# Side-chain swaps in a minibinder for uridine/cytidine kinase

The starting design is an 81-residue minibinder, modelled with its first helix lying against a helical patch of the target, a uridine/cytidine kinase from the Bacteroidota/Chlorobiota group.

Target sequence: MKKPFIVGITGGSASGKTLFLDKLLHTFEPGQVCLISQDNYYKARHLQPIDDKGVHNFDTPNSIDFEQYAEDIRKIGNGETVYRQEYTFNNPNKKPKMLEFAPAPVVVVEGIFVLYYPELANLLDLKVFIDAKEYIKLKRRIVRDKVERGYDLDDVLYRYEMHVMPTYEKYIEPFKHDADLIIPNNRNFDRALDVIRTYLRVRTE

Starting binder: VDIDNPDVIVGGDTMREITQAAIAFVVIYHLRKQGASPEEIIRRIGQVYKEELPELRNAPDDEAEAVAERVYRRVVRAIDR

Folding the sequences together gives this model.
């Protein structure tokens, strides 16, 4: 197999990163793209920071085993298949699966901190930042968490102020201009998605 | 499943209220970060609710996003002074 093309996709919470990724990957066939998400590299729950109200904060760089994440990406880049137990956040209703990350012509590395870690960022051939205005991200968070999921508005706003915004300002936004592409998603990203999808499809040939 | 950009249909009046709350919250957050006193924050938020947010509340449904963007830009400029 030729050396894979490694794409980093990042952005703040509620920027539309997950929707962008889902729509991007929908049109590829099995074996064309390997997705390796930061979400499977959380440290164990008892190692996670706790805020002043006793709530675990999974939105810090220390929450992630980035050394293992970078090492696994290097292995995939060298043609090795990586096996990793799924991270389930200690959910008792879910048995962790063994995930398989097989080499592919395109490797997508997705996470809010993928530009923060120099060892990880230096592995990326293309760096994509999904961006949205602050009030739009908060609006999206309120719609999902309060309207759709029934969480109390005060709790949504607490977590946004105490976890989400500080993390964005300190560990995400400062690295926006290290990206090769900044894609606005204040309304939609459809035209930018077309460009990226077309480019990556060529890279799978 | 898209947590970051939901395609959820929400009534126009409810969406405007959420948008107003989001704008006000971001304004308060940045005023606190600049070291504004509680009295100054109350004054500035009162001005935003009185002078800026009615335009969004009264906007037709097909203009609400564009109006929100204009209101937000004006409010952010006022904070940076």
């Amino acid at each position: 197999m030729k050396k894979p093309f490694i794409v980093g996709i990042t952005g703040g919470s509620a920027s539309g990163k997950t929707l962008f990724l889902d729509k991007l990957l929908h049109t590829f066939e099995p074996g064309q793209v390997c997705l390796i998400s930061q979400d499977n590299y959380y440290k164990a729950r008892h190692l996670q920071p706790i805020d002043d109200k006793g709530v675990h904060n999974f939105d810090t760089p220390n929450s992630i085993d980035f050394e293992q994440y970078a090492e696994d990406i290097r292995k995939i880049g060298n043609g090795e298949t990586v096996y990793r137990q799924e991270y389930t956040f200690n959910n008792p209703n879910k048995k962790p699966k063994m995930l398989e990350f097989a080499p592919a012509p395109v490797v997508v590395v997705e996470g809010i901190f993928v530009l923060y870690y120099p060892e990880l960022a230096n592995l990326l051939d293309l760096k994509v930042f999904i961006d949205a205005k602050e009030y739009i991200k908060l609006k999206r968070r309120i719609v999902r968490d309060k309207v759709e999921r029934g969480y109390d508005l005060d709790d949504v706003l607490y977590r946004y102020e105490m976890h989400v915004m500080p993390t964005y300002e300190k560990y995400i936004e400062p690295f926006k201009h290290d990206a090769d592409l900044i894609i606005p998603n204040n309304r939609n990203f459809d035209r930018a998605l077309d460009v990226i999808r077309t480019y990556l499809r060529v890279r799978t040939e | 499943v898209d947590i970051d950009n939901p395609d959820v249909i929400v009534g126009g009046d409810t969406m405007r209220e959420i948008t107003q709350a989001a704008i006000a919250f971001v304004v308060i957050y940045h005023l606190r970060k600049q070291g504004a006193s509680p009295e100054e924050i109350i004054r500035r938020i009162g001005q935003v609710y009185k002078e800026e947010l009615p335009e969004l509340r009264n906007a037709p449904d097909d203009e609400a996003e564009a109006v929100a963007e204009r209101v937000y830009r004006r409010v952010v400029r006022a904070i940076d002074r």

Along that helix, binder Ala22, Phe25 and Val26 cover a surface formed by target Tyr135, Leu138 and their neighbours, while binder Tyr29 and Lys33 reach target Glu169. The binder's opening loop and third helix add contacts on either side. Every structure and effect described here comes from a computed prediction of the interface, not from measurement.

## Step 1: tyrosine 29 to arginine

Q: What happens when tyrosine 29, in the binder's first helix, becomes arginine?

A: The design comes out far behind in the prediction. Tyr29 lies against target Glu161, Met165 and Glu169, hydrogen bonding to Glu169. With arginine, the binder cannot be placed reliably. A positive charge might seem to suit those glutamates, but it apparently cannot replace the flat ring and its hydroxyl.

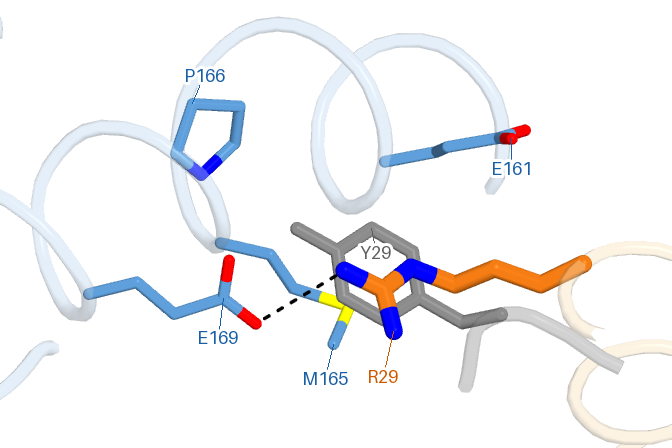
Tyrosine 29 to arginine beside target Glu161, Met165, Pro166 and Glu169, with the old side chain gray, the new one orange and target residues blue. These views use one predicted model apiece and draw its polar contacts as dashes; some don't hold up in repeat predictions, and the text doesn't count them.

## Step 2: glutamate 69 to lysine

Q: How does lysine fare in place of glutamate 69, in the third helix?

A: It also falls far behind in the prediction. Binder Glu69 forms a salt bridge with target Lys133, and the variant has no dependable placement. Turning an attraction into a repulsion between lysines is the likely cause.

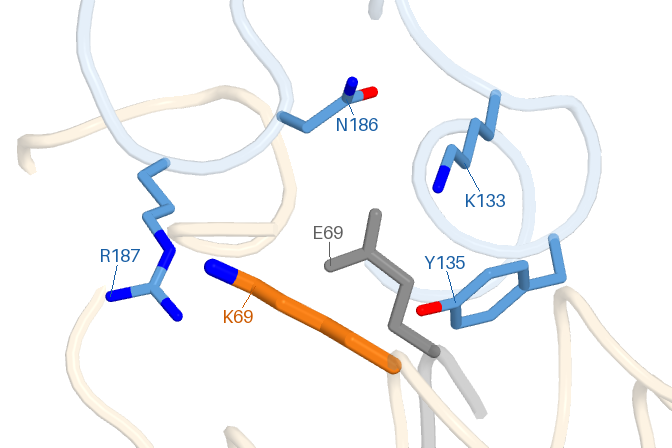
Glutamate 69 to lysine, laid onto the earlier pose, with target Lys133, Tyr135, Asn186 and Arg187.

## Step 3: lysine 33 to phenylalanine

Q: What if lysine 33, in the first helix, becomes phenylalanine?

A: The prediction puts this swap behind. Binder Lys33 pairs with target Glu169, which the uncharged ring only grazes. A salt bridge appears between binder Glu65 and target Arg187, but seemingly does not compensate.

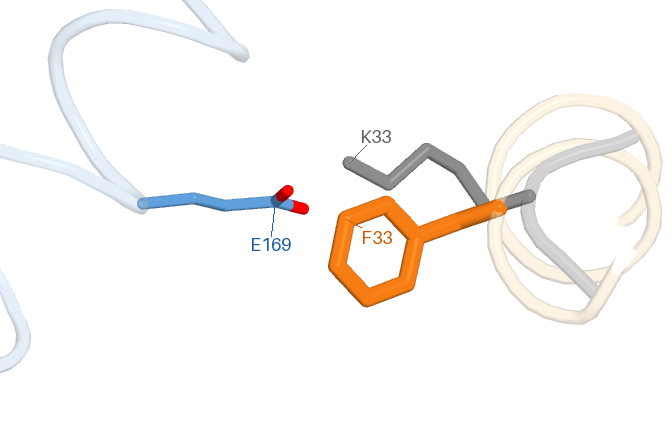
Lysine 33 to phenylalanine, with target Glu169.

## Step 4: histidine 30 to glutamate, arginine 57 to alanine, isoleucine 79 to valine

Q: What comes of swapping histidine 30 to glutamate, arginine 57 to alanine and isoleucine 79 to valine together?

A: The combination comes out ahead in the prediction and is carried forward as the best design so far. Position 30 loses a hydrogen bond to target Glu134 and brings a negative charge near target Glu169, which hardly explains a gain. Positions 57 and 79 make no lasting contact before or after. The binder resettles, with its Ile3 touching target Arg140 and making a backbone hydrogen bond to Lys139. No single swap can be credited.

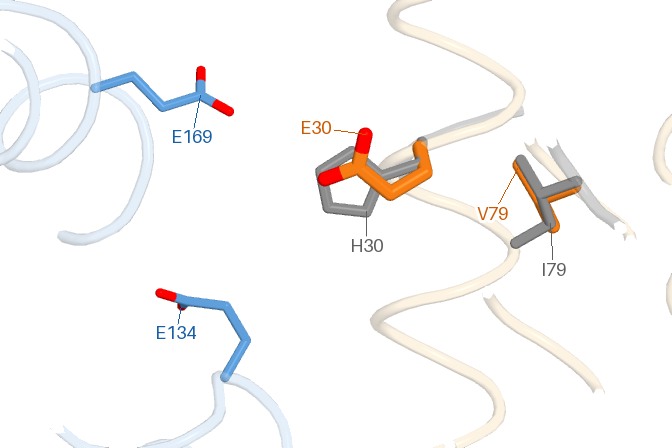
Histidine 30 to glutamate and isoleucine 79 to valine, with target Glu134 and Glu169.

## Step 5: tyrosine 29 to valine

Q: How does the design respond when tyrosine 29 becomes valine?

A: It trails the best design so far in the prediction. Valine still touches target Glu161 and Met165 but loses Glu169 and its hydrogen bond, and the binder moves. Together with the arginine result, this suggests the site wants both tyrosine's ring and its polar tip.

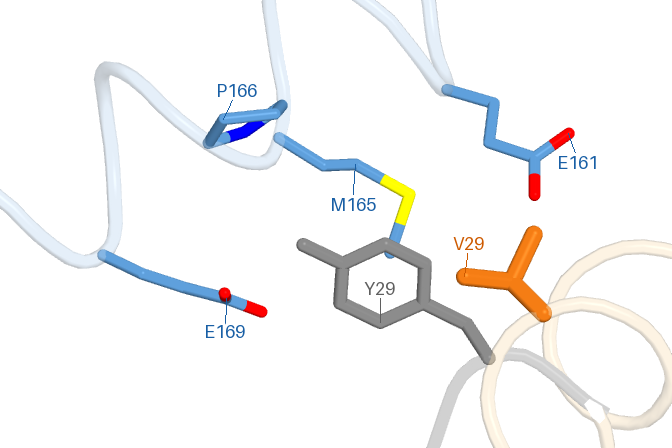
Tyrosine 29 to valine, with target Glu161, Met165, Pro166 and Glu169.

## Step 6: isoleucine 3 to glutamine

Q: In the opening loop, what does isoleucine 3 to glutamine do?

A: This swap comes out behind in the prediction. Ile3 rests against target Arg140 and Val143, its backbone bonded to Lys139, whereas glutamine ends up at target Thr18. The binder shifts, and its Asp13 loses a salt bridge with target Lys146. A nonpolar side chain may help hold the loop in place.

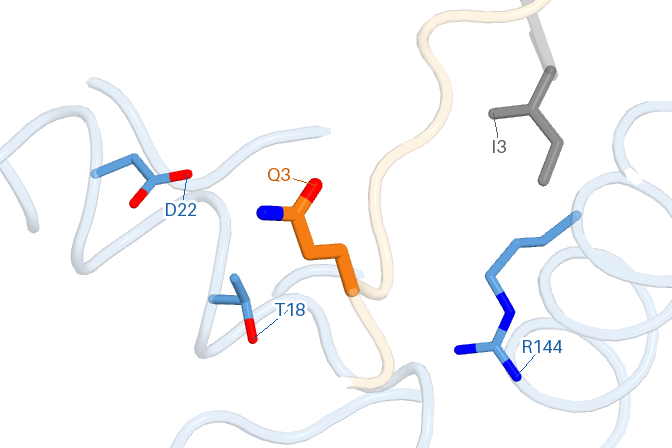
Isoleucine 3 to glutamine, the old binder laid onto the new pose, with target Thr18, Asp22 and Arg144.

## Step 7: isoleucine 18 to glycine

Q: What follows from swapping isoleucine 18, in the first helix, to glycine?

A: The two come out about level in the prediction, and isoleucine stays. Its contacts with target Lys139 and Ile142 nearly vanish. As the binder readjusts, its Thr14 reaches target Val143 and its Glu52 pairs with target Lys133, perhaps offsetting the loss.

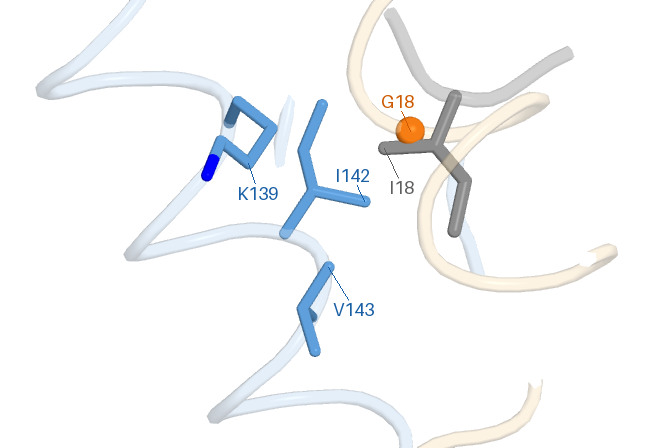
Isoleucine 18 to glycine, with target Lys139, Ile142 and Val143.

## Step 8: tyrosine 72 to leucine

Q: Where does tyrosine 72 to leucine, in the third helix, leave the design?

A: Far behind in the prediction. Tyr72 leans on target Lys133 and Tyr135. With leucine, the binder adopts a different pose, with position 72 against target Val195. The aromatic ring probably helps fix the binder's orientation.

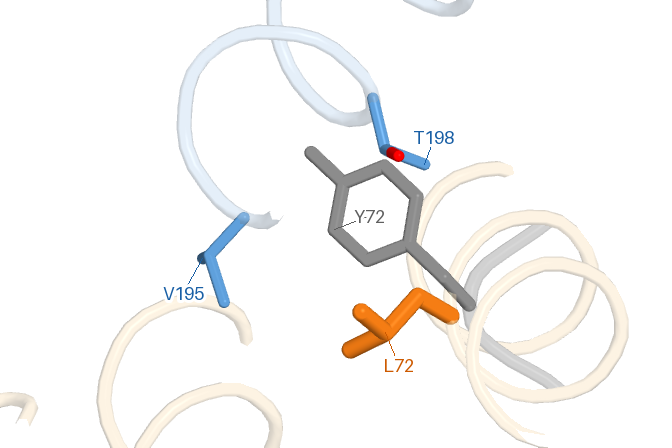
Tyrosine 72 to leucine, the old binder laid onto the new pose, with target Val195 and Thr198.

## Step 9: valine 8 to alanine

Q: What is the effect of valine 8 to alanine, in the opening loop?

A: Alanine comes out ahead in the prediction and joins the best design so far. Neither residue stays in touch with the target, so the effect is presumably indirect. In the adjusted pose, binder Ile3 loses its contacts, while binder Glu52 gains a salt bridge with target Lys133 and a hydrogen bond to Tyr135.

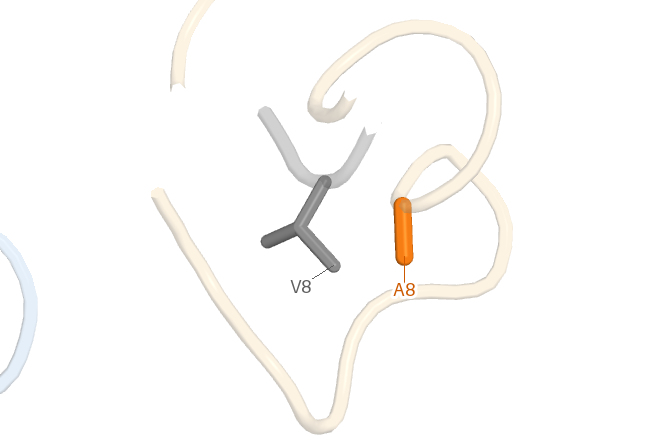
Valine 8 to alanine, with no target residue close enough to be drawn.

## Step 10: alanine 22 to isoleucine

Q: What happens when alanine 22, midway along the first helix, becomes isoleucine?

A: The prediction places it far behind. Ala22 nestles against target Tyr135, Leu138 and Lys139. Isoleucine keeps these and adds Ile142, but binder Ile18 loses target Lys139 and binder Thr19 loses target Tyr135. The extra bulk probably props the helix away from the surface.

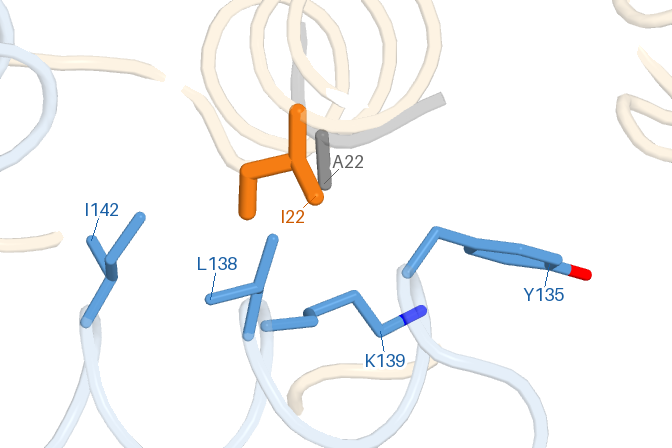
Alanine 22 to isoleucine, with target Tyr135, Leu138, Lys139 and Ile142.

## Step 11: alanine 22 to glycine

Q: And when alanine 22 becomes glycine?

A: Glycine comes out behind in the prediction, though by less than isoleucine. It only brushes target Tyr135 and Leu138, and glycine also tends to weaken helices. A methyl group seems to be the size that fits.

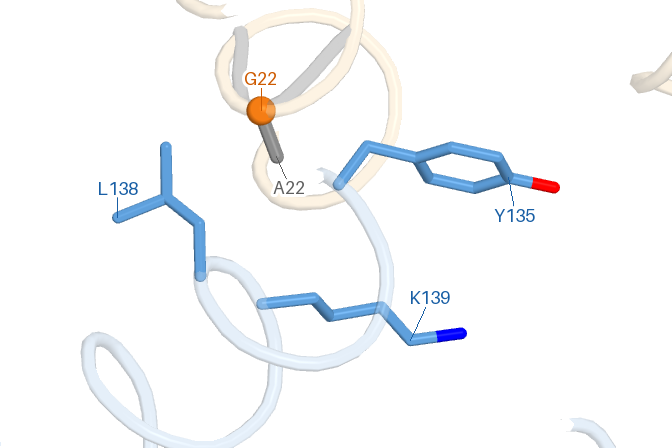
Alanine 22 to glycine, with target Tyr135, Leu138 and Lys139.

## Step 12: valine 1 to isoleucine

Q: At the binder's tip, what does valine 1 to isoleucine do?

A: The prediction is about even, so valine remains. Val1 only skims target Val147, and isoleucine finds no regular partner.

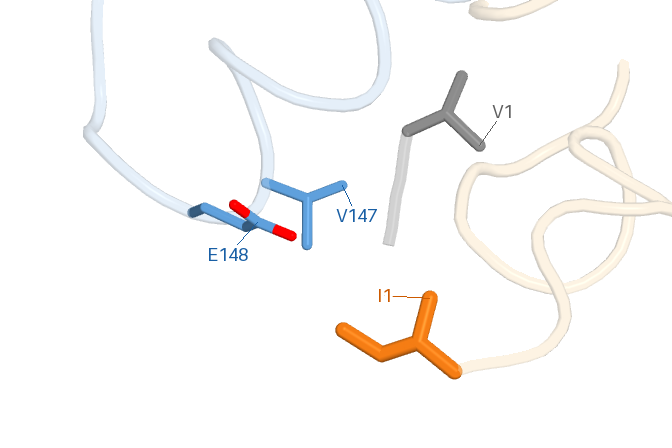
Valine 1 to isoleucine, the old binder laid onto the new pose, with target Val147 and Glu148.

## Step 13: valine 1 to leucine

Q: How about valine 1 to leucine?

A: Again the designs come out roughly level in the prediction, and valine is kept. Leucine makes no lasting contact either, suggesting that this end of the chain contributes little.

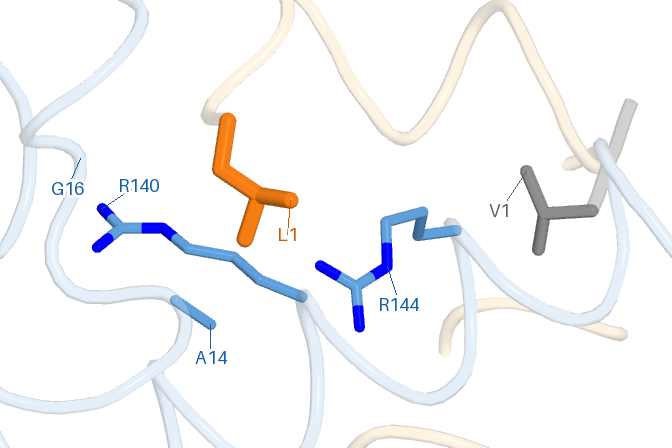
Valine 1 to leucine, the old binder laid onto the new pose, with target Ala14, Gly16, Arg140 and Arg144.

## Step 14: valine 26 to leucine, glutamate 30 to methionine, arginine 74 to glutamine

Q: What comes of combining valine 26 to leucine, glutamate 30 to methionine and arginine 74 to glutamine?

A: The trio lands far behind in the prediction. Leu26 adds target Leu138 to valine's contacts with Glu134 and Tyr135. Met30 removes the like charge near target Glu169 but finds no partner, and Gln74 gives up a salt bridge with target Asp154. The binder shifts, and its Ala22 loses target Tyr135 and Lys139. Crowding or the lost bridge could be responsible, but the swaps cannot be separated.

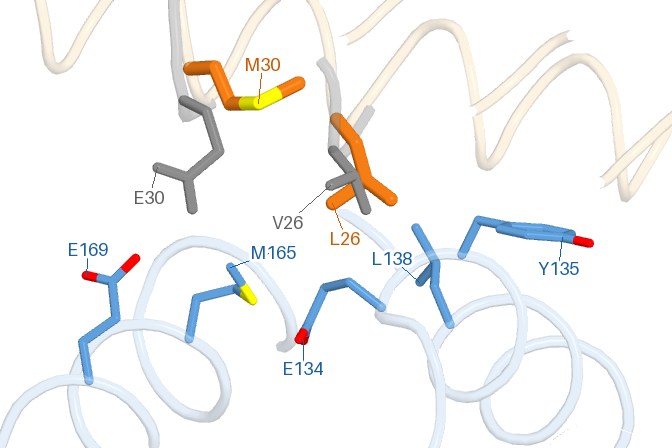
Valine 26 to leucine and glutamate 30 to methionine, with target Glu134, Tyr135, Leu138, Met165 and Glu169.

## Step 15: phenylalanine 25 to tyrosine

Q: How does phenylalanine 25 to tyrosine, in the first helix, turn out?

A: Tyrosine comes out ahead in the prediction and is kept. The ring still meets target Leu138, Leu157, Tyr160 and Glu161, loses Met165, and gains a hydrogen bond to Glu161. The hydroxyl plausibly suits a nonpolar patch with an acidic rim. Binder Ile3 also regains target Lys139 and Val143.

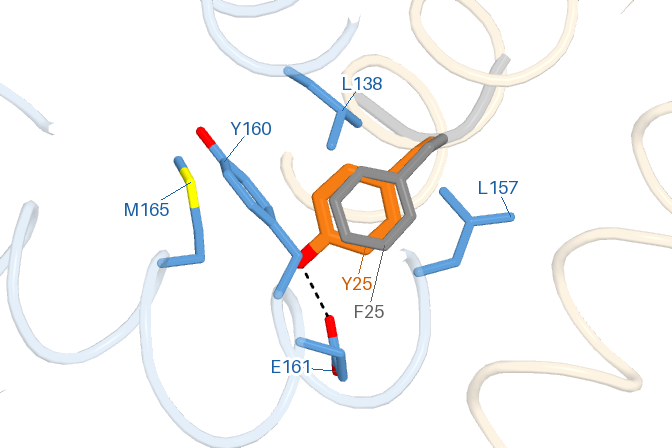
Phenylalanine 25 to tyrosine, with target Leu138, Leu157, Tyr160, Glu161 and Met165.

## The resulting design

The best design overall carries the swaps from steps 4, 9 and 15. It comes out far ahead of the start in the prediction, with a confidently modelled interface.

Final binder: VDIDNPDAIVGGDTMREITQAAIAYVVIYELRKQGASPEEIIRRIGQVYKEELPELANAPDDEAEAVAERVYRRVVRAVDR

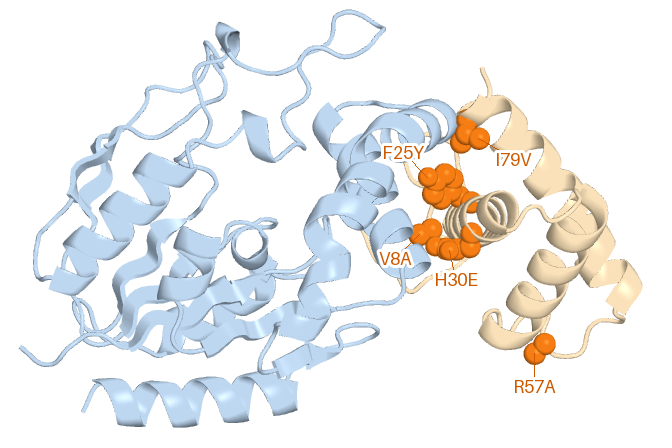
The whole final complex, target pale blue and binder pale orange, with side chains that differ from the start as orange spheres.

## What this target wants

The predictions favor a binder helix lying close against target Tyr135, Leu138 and Lys139, with alanine at binder position 22. They favor tyrosines at 25 and 29, combining ring contact with hydrogen bonds to target Glu161 and Glu169. Tyrosine at 72 and isoleucine at 3 are also preferred to the alternatives tried.

Around this core, the modelled interface pairs opposite charges: binder Lys33 with target Glu169, binder Glu52 with target Lys133, binder Asp13 with target Lys146, and binder Arg74 with target Asp154. Of these, only Lys33 is tested alone. Binder positions 1 and 18 tolerate the swaps tried.

The predictions argue against enlarging or removing the side chain at 22, giving up the rings at 29 or 72, dropping the charge at 33, and placing a positive charge opposite target Lys133.